# Variants of a nanobody against an Elizabethkingia DUF3853 family protein

Our target was a DUF3853 family protein from Elizabethkingia, possibly one domain of it: MSSIIVLTVEQLEELTENIVAKTLERISPKNDITEKHFKGMKGLAKALGCSVTKAQEIKNTGYLDDVLFVIGNRISGEVSNVKNEYQKNELIISKTIIKQKTVKAATKTA

Our starting nanobody, numbered sequentially along its chain: EVQLVESGGGLVQPGGSLRLSCAASGFEFERMRMYWVRQAPGKGLEWVSEIGARNGETKYPQSVRGRFTISRDNAKNTLYLQMNSLRPEDTAVYYCAKKDPMSTGPNYDPRSLVRGQGTLVTVSS

Predicted starting complex, target first:
């Protein structure tokens, strides 16, 4: 019997994707997509190296929303992505948190 | 100070089109996910569309998918909503919106967002 292997376009695409993924693992260890994912606010806090309260304040600014995924009541994401996004936006995040606390203080006294 | 100013609303016949604009200031627009929400007469707020800051991701509920297109021009700090094949049930005040940092609610809940004054769209046969 002849050994002819017939692949659908879909099977070929999947095989190609697998080869590319394995190749990237070999040649890009510093660009580590195998870094852990986090789940929940405790996971986000651990990824950012801060308290859960601080992580919630940071999340509320909205500046991390592009790298956060929401499934039901839970958030998730890649640890490297949230660290990078936080670093890129750290100054505006800090200013937003400070401004938010100032507004809350003013509202309470008024 | 955050300002969101919607424009482009008006009266249009069913099947017609309108393009809404929203001028944004007082925050880092190019780094913020943006939303359109609407409120029909006598109804609650309804989420209509959402666009990512950098990833370009767009999301729509089934009621408008294929008819409405959200876009943004970060150089002009402007958000857009192209509305095609308009129906009478699309009649509403349309609001441009962003995350309210004082809210802990989910972003898909319009009450968790800061909105502009709105622009009225009336689709009348």
């Amino acid at each position: 019997m002849s050994s002819i292997i017939v692949l659908t376009v879909e099977q070929l695409e999947e095989l190609t994707e697998n080869i590319v993924a394995k190749t990237l693992e070999r040649i890009s260890p510093k660009n580590d997509i195998t870094e852990k994912h986090f789940k929940g606010m405790k996971g986000l806090a651990k990824a950012l190296g801060c308290s859960v309260t601080k992580a919630q304040e940071i999340k509320n600014t909205g500046y991390l929303d592009d790298v956060l995924f929401v499934i039901g009541n839970r958030i998730s994401g890649e640890v490297s992505n949230v660290k990078n996004e936080y670093q890129k936006n750290e100054l505006i995040i800090s200013k937003t948190i400070i401004k938010q606390k100032t507004v809350k203080a003013a509202t309470k006294t008024a | 100070e955050v300002q969101l100013v919607e424009s482009g609303g008006g009266l249009v016949q069913p099947g017609g089109s309108l393009r809404l604009s929203c001028a944004a200031s007082g925050f880092e627009f190019e780094r913020m996910r943006m939303y359109w929400v609407r409120q029909a007469p006598g109804k609650g707020l309804e989420w209509v569309s959402e666009i990512g800051a950098r990833n370009g991701e767009t999301k729509y509920p089934q009621s408008v998918r294929g008819r409405f297109t959200i876009s943004r021009d970060n150089a002009k700090n402007t958000l857009y909503l192209q509305m095609n094949s308009l129906r009478p049930e699309d009649t509403a005040v349309y609001y441009c919106a962003k995350k309210d940092p004082m809210s802990t609610g989910p972003n898909y809940d319009p009450r968790s967002l800061v909105r502009g004054q709105g622009t009225l769209v009336t689709v009348s046969s």

Nothing here was measured at the bench: every structure and every effect on binding is a model's prediction.

## K99->L

We begin in the nanobody's CDR3, where K99->L sent computed binding far down from the start, our first baseline. The lysine had rested against the target's N60 and G62, where a helix gives way to a loop. With leucine, the model could not place the nanobody reliably, perhaps because this polar spot needs a longer, charged side chain.

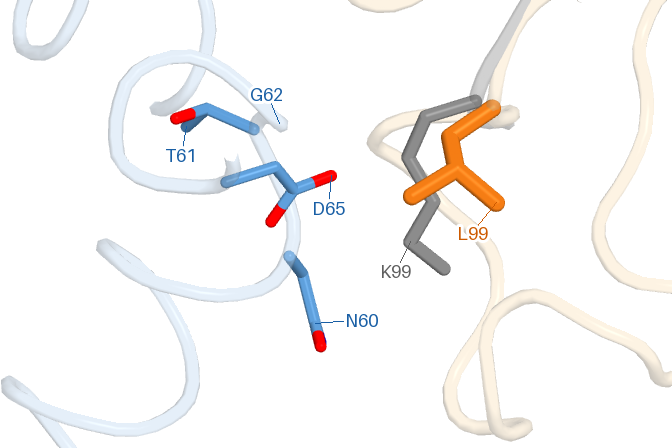
K99->L overlaid on the baseline pose, with the old side chain gray, the new one orange, and target residues N60, T61, G62 and D65 blue. Here and below, any dashes link polar atoms that lie close in one sampled model; some don't hold up in repeat predictions, and the text doesn't count them.

## A53->L

In CDR2, A53->L made computed binding go down sharply. The alanine's backbone had formed a hydrogen bond with the target's D66, and the mutant had no dependable pose. Leucine offers the same backbone atoms, so the trouble may have been finding room for its side chain.

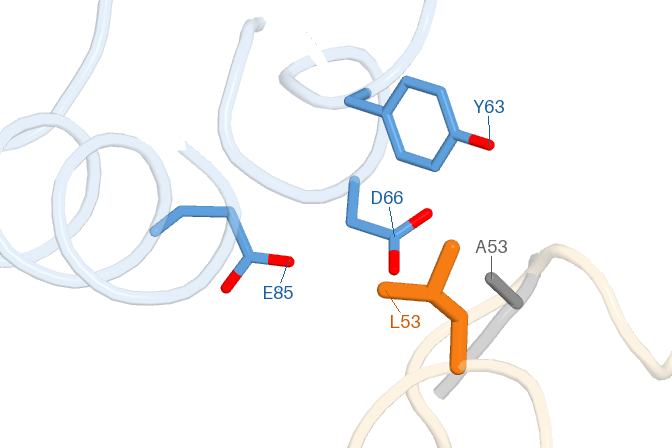
A53->L beside the target's Y63, D66 and E85.

## R31->T

With R31->T, in CDR1, computed binding went down a long way. The arginine had been busy on the target, lying against Y63 and hydrogen bonding to N89 and the backbone of K88. Threonine was probably too short to span those partners, and no convincing complex emerged.

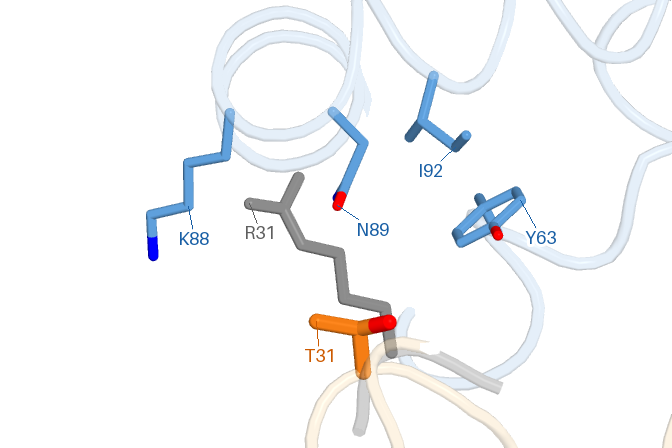
R31->T with the target's Y63, K88, N89 and I92.

## F27->V

Also in CDR1, F27->V drove computed binding steeply down. The phenylalanine had only grazed the target's Y63, yet without it the nanobody's placement became uncertain. So light a contact does not explain so large a loss.

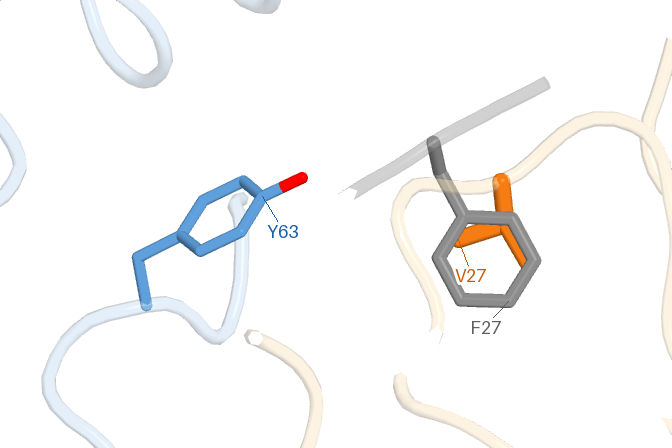
F27->V near the target's Y63.

## A53->R

Back in CDR2, computed binding went far down with A53->R. You might expect arginine to pair with the target's acidic D66, which the alanine's backbone already held, but the model found no trustworthy arrangement. A greasy replacement and a charged one had now fared alike, pointing to size as the likely problem.

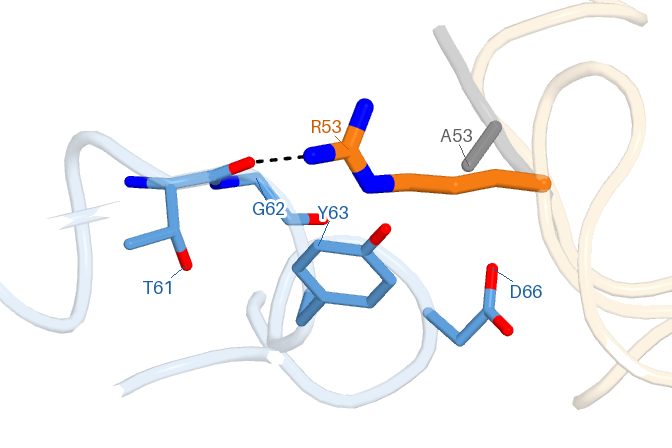
A53->R among the target's T61, G62, Y63 and D66.

## M32->A

The CDR1 change M32->A took computed binding down heavily. Methionine had nestled against G62 and Y63 in the target's loop. Alanine's lone methyl group would presumably leave that surface uncovered, and the mutant could not be docked with confidence.

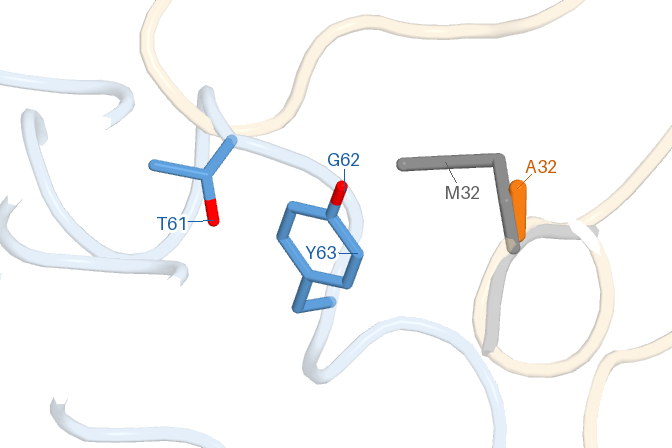
M32->A overlaid on the baseline pose, with the target's T61, G62 and Y63.

## R33->L

One residue along, R33->L brought computed binding down by a wide margin. The arginine had lain across the target's acidic pair, D65 and D66, forming a salt bridge with D66. Leucine cannot answer those charges, which may be why the mutant lacked a reliable pose.

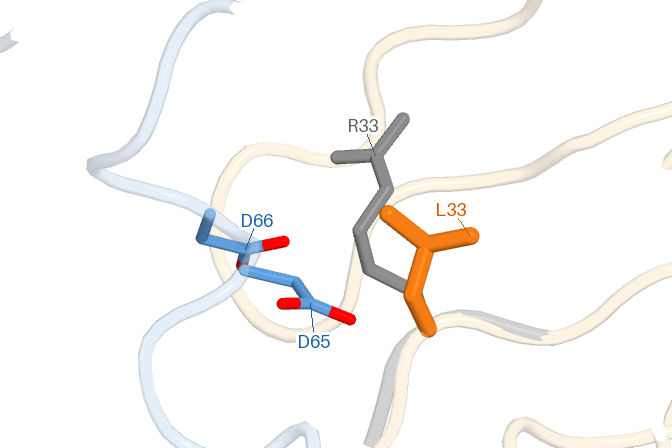
R33->L overlaid on the baseline pose, with the target's D65 and D66.

## P101->L

For P101->L, in CDR3, computed binding went down markedly. Proline had sat against the target's helical residue T96, with a backbone hydrogen bond to Q100, whereas leucine gave no clear docking. Proline restricts the backbone, so the change may have cost both a local fit and the loop's shape.

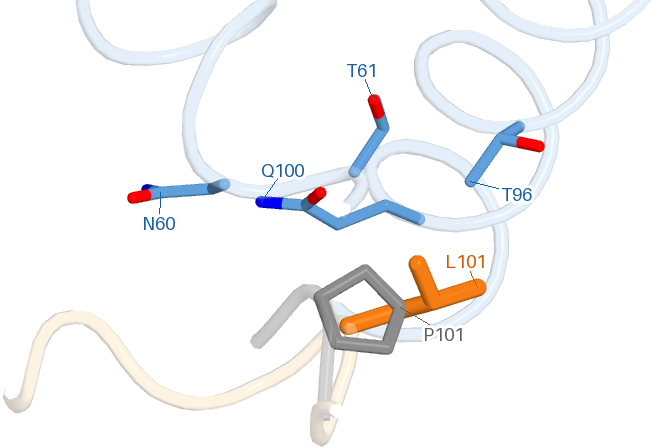
P101->L overlaid on the baseline pose, with the target's N60, T61, T96 and Q100.

## R111->E

Further along CDR3, R111->E left computed binding about level. Neither residue kept a lasting contact with the target, which probably explains why even a charge reversal was tolerated. The starting nanobody remained the baseline.

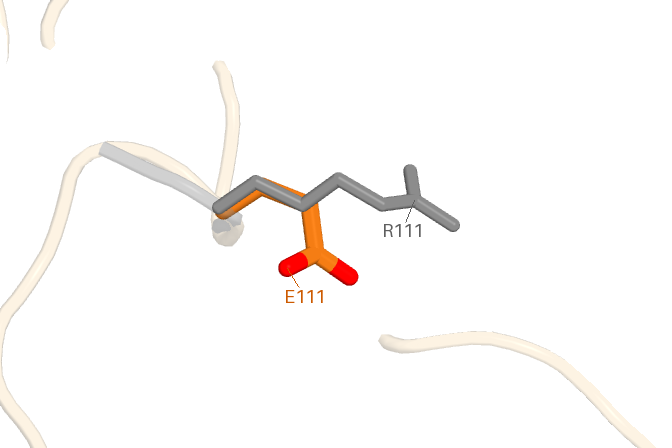
R111->E, with no target residue close enough to draw.

## G52->H/K99->N

The double mutant G52->H/K99->N, spanning CDR2 and CDR3, saw computed binding go down sharply. The glycine had just brushed the target's D66, while the lysine had covered its N60 and G62. No credible pose remained, and this mutant alone could not tell us which change was responsible.

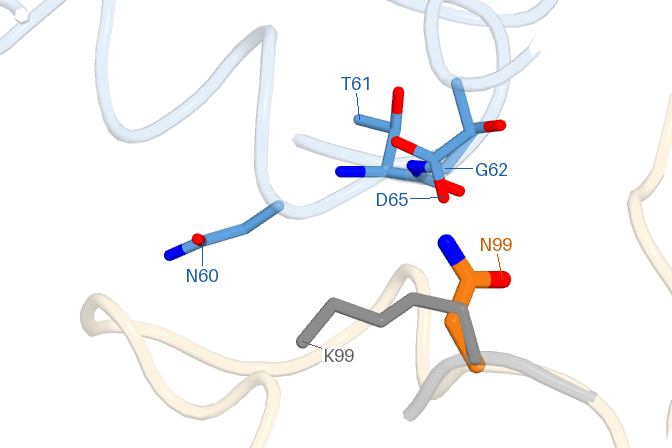
K99->N from the double mutant, overlaid on the baseline pose with the target's N60, T61, G62 and D65.

## M32->V

Returning to CDR1, M32->V pushed computed binding far down. Valine is hydrophobic too, but methionine's fit against the target's G62 and Y63 gave way to an uncertain placement. Taken with the alanine mutant, this suggested that the position needs methionine's reach and flexibility.

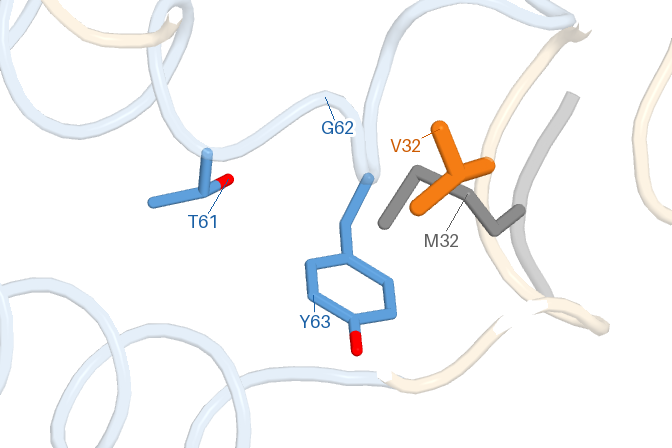
M32->V beside the target's T61, G62 and Y63.

## T104->D

With T104->D, in CDR3, computed binding went up. Threonine had hardly met the target's N60, whereas aspartate formed a hydrogen bond with it. A carboxylate is a good acceptor for an asparagine's amide, so that bond plausibly accounts for the gain. This mutant became the baseline.

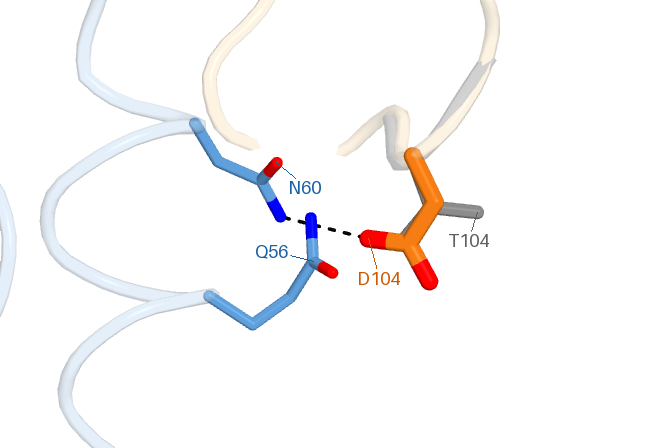
T104->D with the target's Q56 and N60.

## D104->K

At the same position, D104->K sent computed binding steeply down. The aspartate had bonded to the target's N60, and with lysine the model settled on no firm pose. Lysine is longer, oppositely charged and unable to accept that hydrogen bond, any of which might matter. The baseline kept D104.

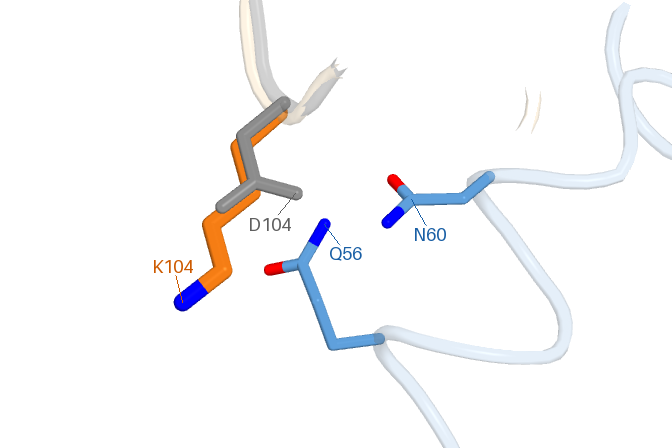
D104->K with the target's Q56 and N60.

## K99->N

Made on its own, K99->N took computed binding down a long way. The lysine had leaned on the target's N60 and G62, and the shorter asparagine left the complex poorly defined. This change could therefore have sufficed to sink the earlier double mutant, so the effect of histidine at nanobody position 52 stayed unknown.

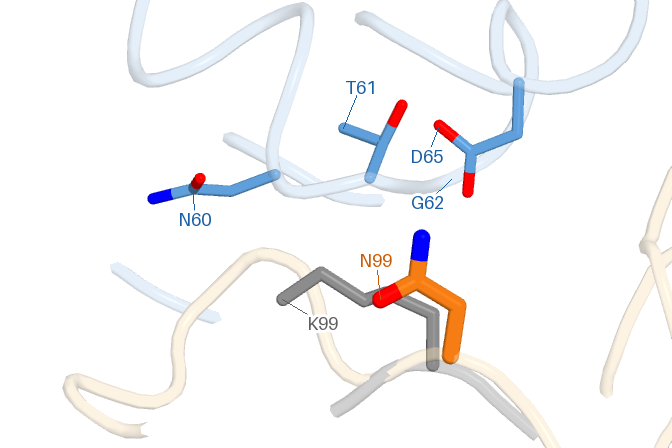
K99->N overlaid on the baseline pose, with the target's N60, T61, G62 and D65.

## F27->G

When F27->G removed that CDR1 side chain entirely, computed binding went down heavily. As with valine, the pose was unreliable, and the ring's faint contact with the target's Y63 offered little explanation. One possibility is that phenylalanine braces CDR1 from within, positioning its neighbors for the target.

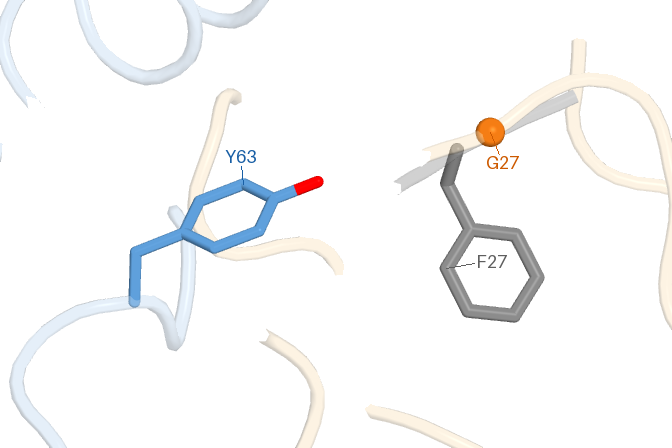
F27->G overlaid on the baseline pose, with the target's Y63.

## G52->K

In CDR2, G52->K made computed binding go up. Glycine had scarcely reached the target's D66, but lysine lay against it. The added surface and a positive charge near an acid may both have helped, although no salt bridge appeared for the lysine.

The neighbors adjusted too. The nanobody's R33 gave up its close packing against the target's D66, kept the salt bridge, and gained a hydrogen bond to the backbone of D65. The nanobody's R54 came to rest on the target's V67. The new baseline carried G52->K/T104->D.

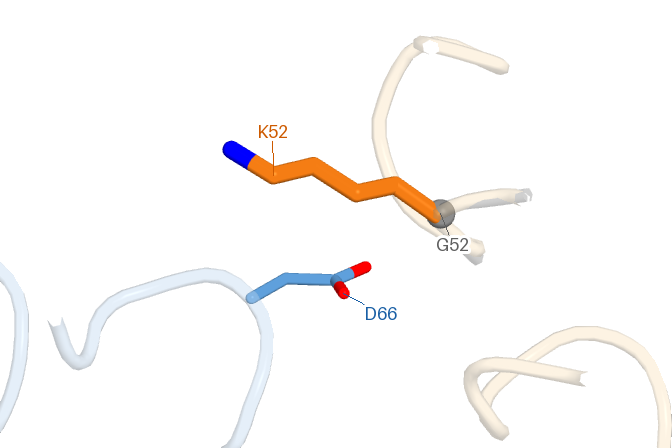
G52->K beside the target's D66.

## E28->I/R54->N

For E28->I/R54->N, in CDR1 and CDR2, computed binding went up. Isoleucine did what glutamate had done, making a backbone hydrogen bond to the target's Y63 and sitting against Y63 and I92. A hydrophobic side chain may simply suit those partners better.

At nanobody position 54, arginine had formed a salt bridge with the target's E85 and touched V67, but it had also stood near the target's positive K88. Asparagine shed all three interactions. It kept the backbone hydrogen bond and packing with the target's D66, and added a hydrogen bond to that residue's backbone. That trade may have been favorable, but neither change was tested alone, so neither gets the credit. Both joined the baseline.

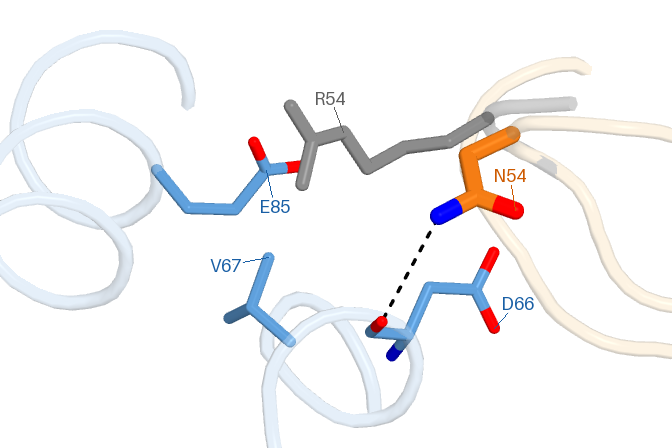
R54->N with the target's D66, V67 and E85.

## K99->Q

Back in CDR3, K99->Q brought computed binding far down. This mutant did give a pose to inspect: glutamine still met the target's G62 but lost lysine's contact with N60. A new backbone hydrogen bond from the nanobody's G105 to the target's K59 evidently did not compensate. Leucine, asparagine and glutamine are all shorter than lysine and all neutral, so reach, charge or both probably mattered. The baseline kept K99.

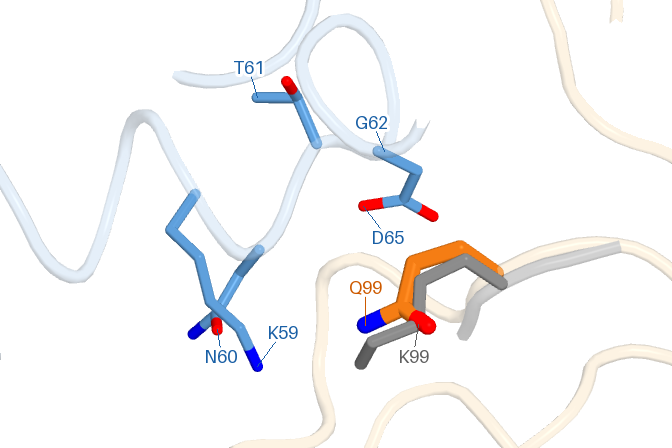
K99->Q, with the baseline nanobody overlaid on the mutant's pose beside the target's K59, N60, T61, G62 and D65.

## E28->I/G52->K/R54->N/T104->D

The best design of the series carried E28->I/G52->K/R54->N/T104->D. Its computed binding was far above the start's, though the modelled interface was only moderately certain.

Its sequence: EVQLVESGGGLVQPGGSLRLSCAASGFIFERMRMYWVRQAPGKGLEWVSEIKANNGETKYPQSVRGRFTISRDNAKNTLYLQMNSLRPEDTAVYYCAKKDPMSDGPNYDPRSLVRGQGTLVTVSS

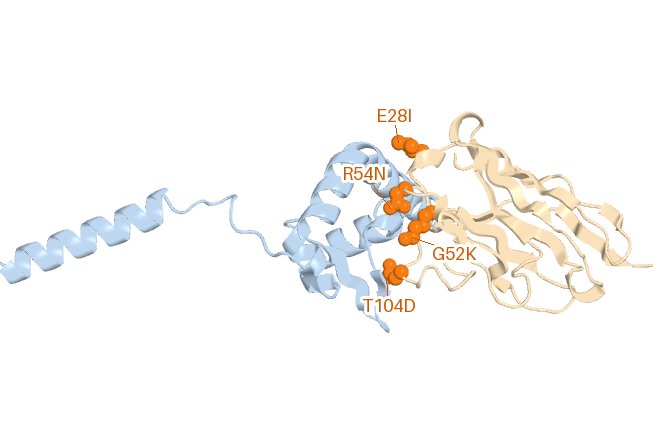
The whole final complex, with the target pale blue, the nanobody pale orange, and the side chains from E28->I/G52->K/R54->N/T104->D as orange spheres.

## What this target wants from a binder

So what do the predictions favor? Around the target's G62 and Y63, they favor close coverage by CDR1: a long, flexible M32, an R31 that also reaches the target's K88 and N89, and I28 against the target's Y63 and I92. They also favor keeping the nanobody's aromatic F27, possibly as internal support.

At the target's acidic D65 and D66, they favor positive charge and hydrogen bonds, supplied by the nanobody's R33, K52, N54 and N107, with a small A53 bonding through its backbone. Remember that I28 and N54 were supported only as a pair.

Around the target's N60, they favor a long, positive K99 and a short, acidic D104 in CDR3. In the final complex, D104 also touched the target's Q56, and the backbone of the nanobody's S103 bonded to N60. The nanobody's P101 and M102 extended the interface to the target's T96 and Q100.

As for what to avoid in the nanobody, the predictions argue against bulk at 53, smaller side chains at 27, 31 or 32, neutral replacements at 33 or 99, leucine in place of P101, and lysine at 104. They favor keeping those anchors and adding complementary side chains where the target was only lightly touched, as it was at positions 52 and 104.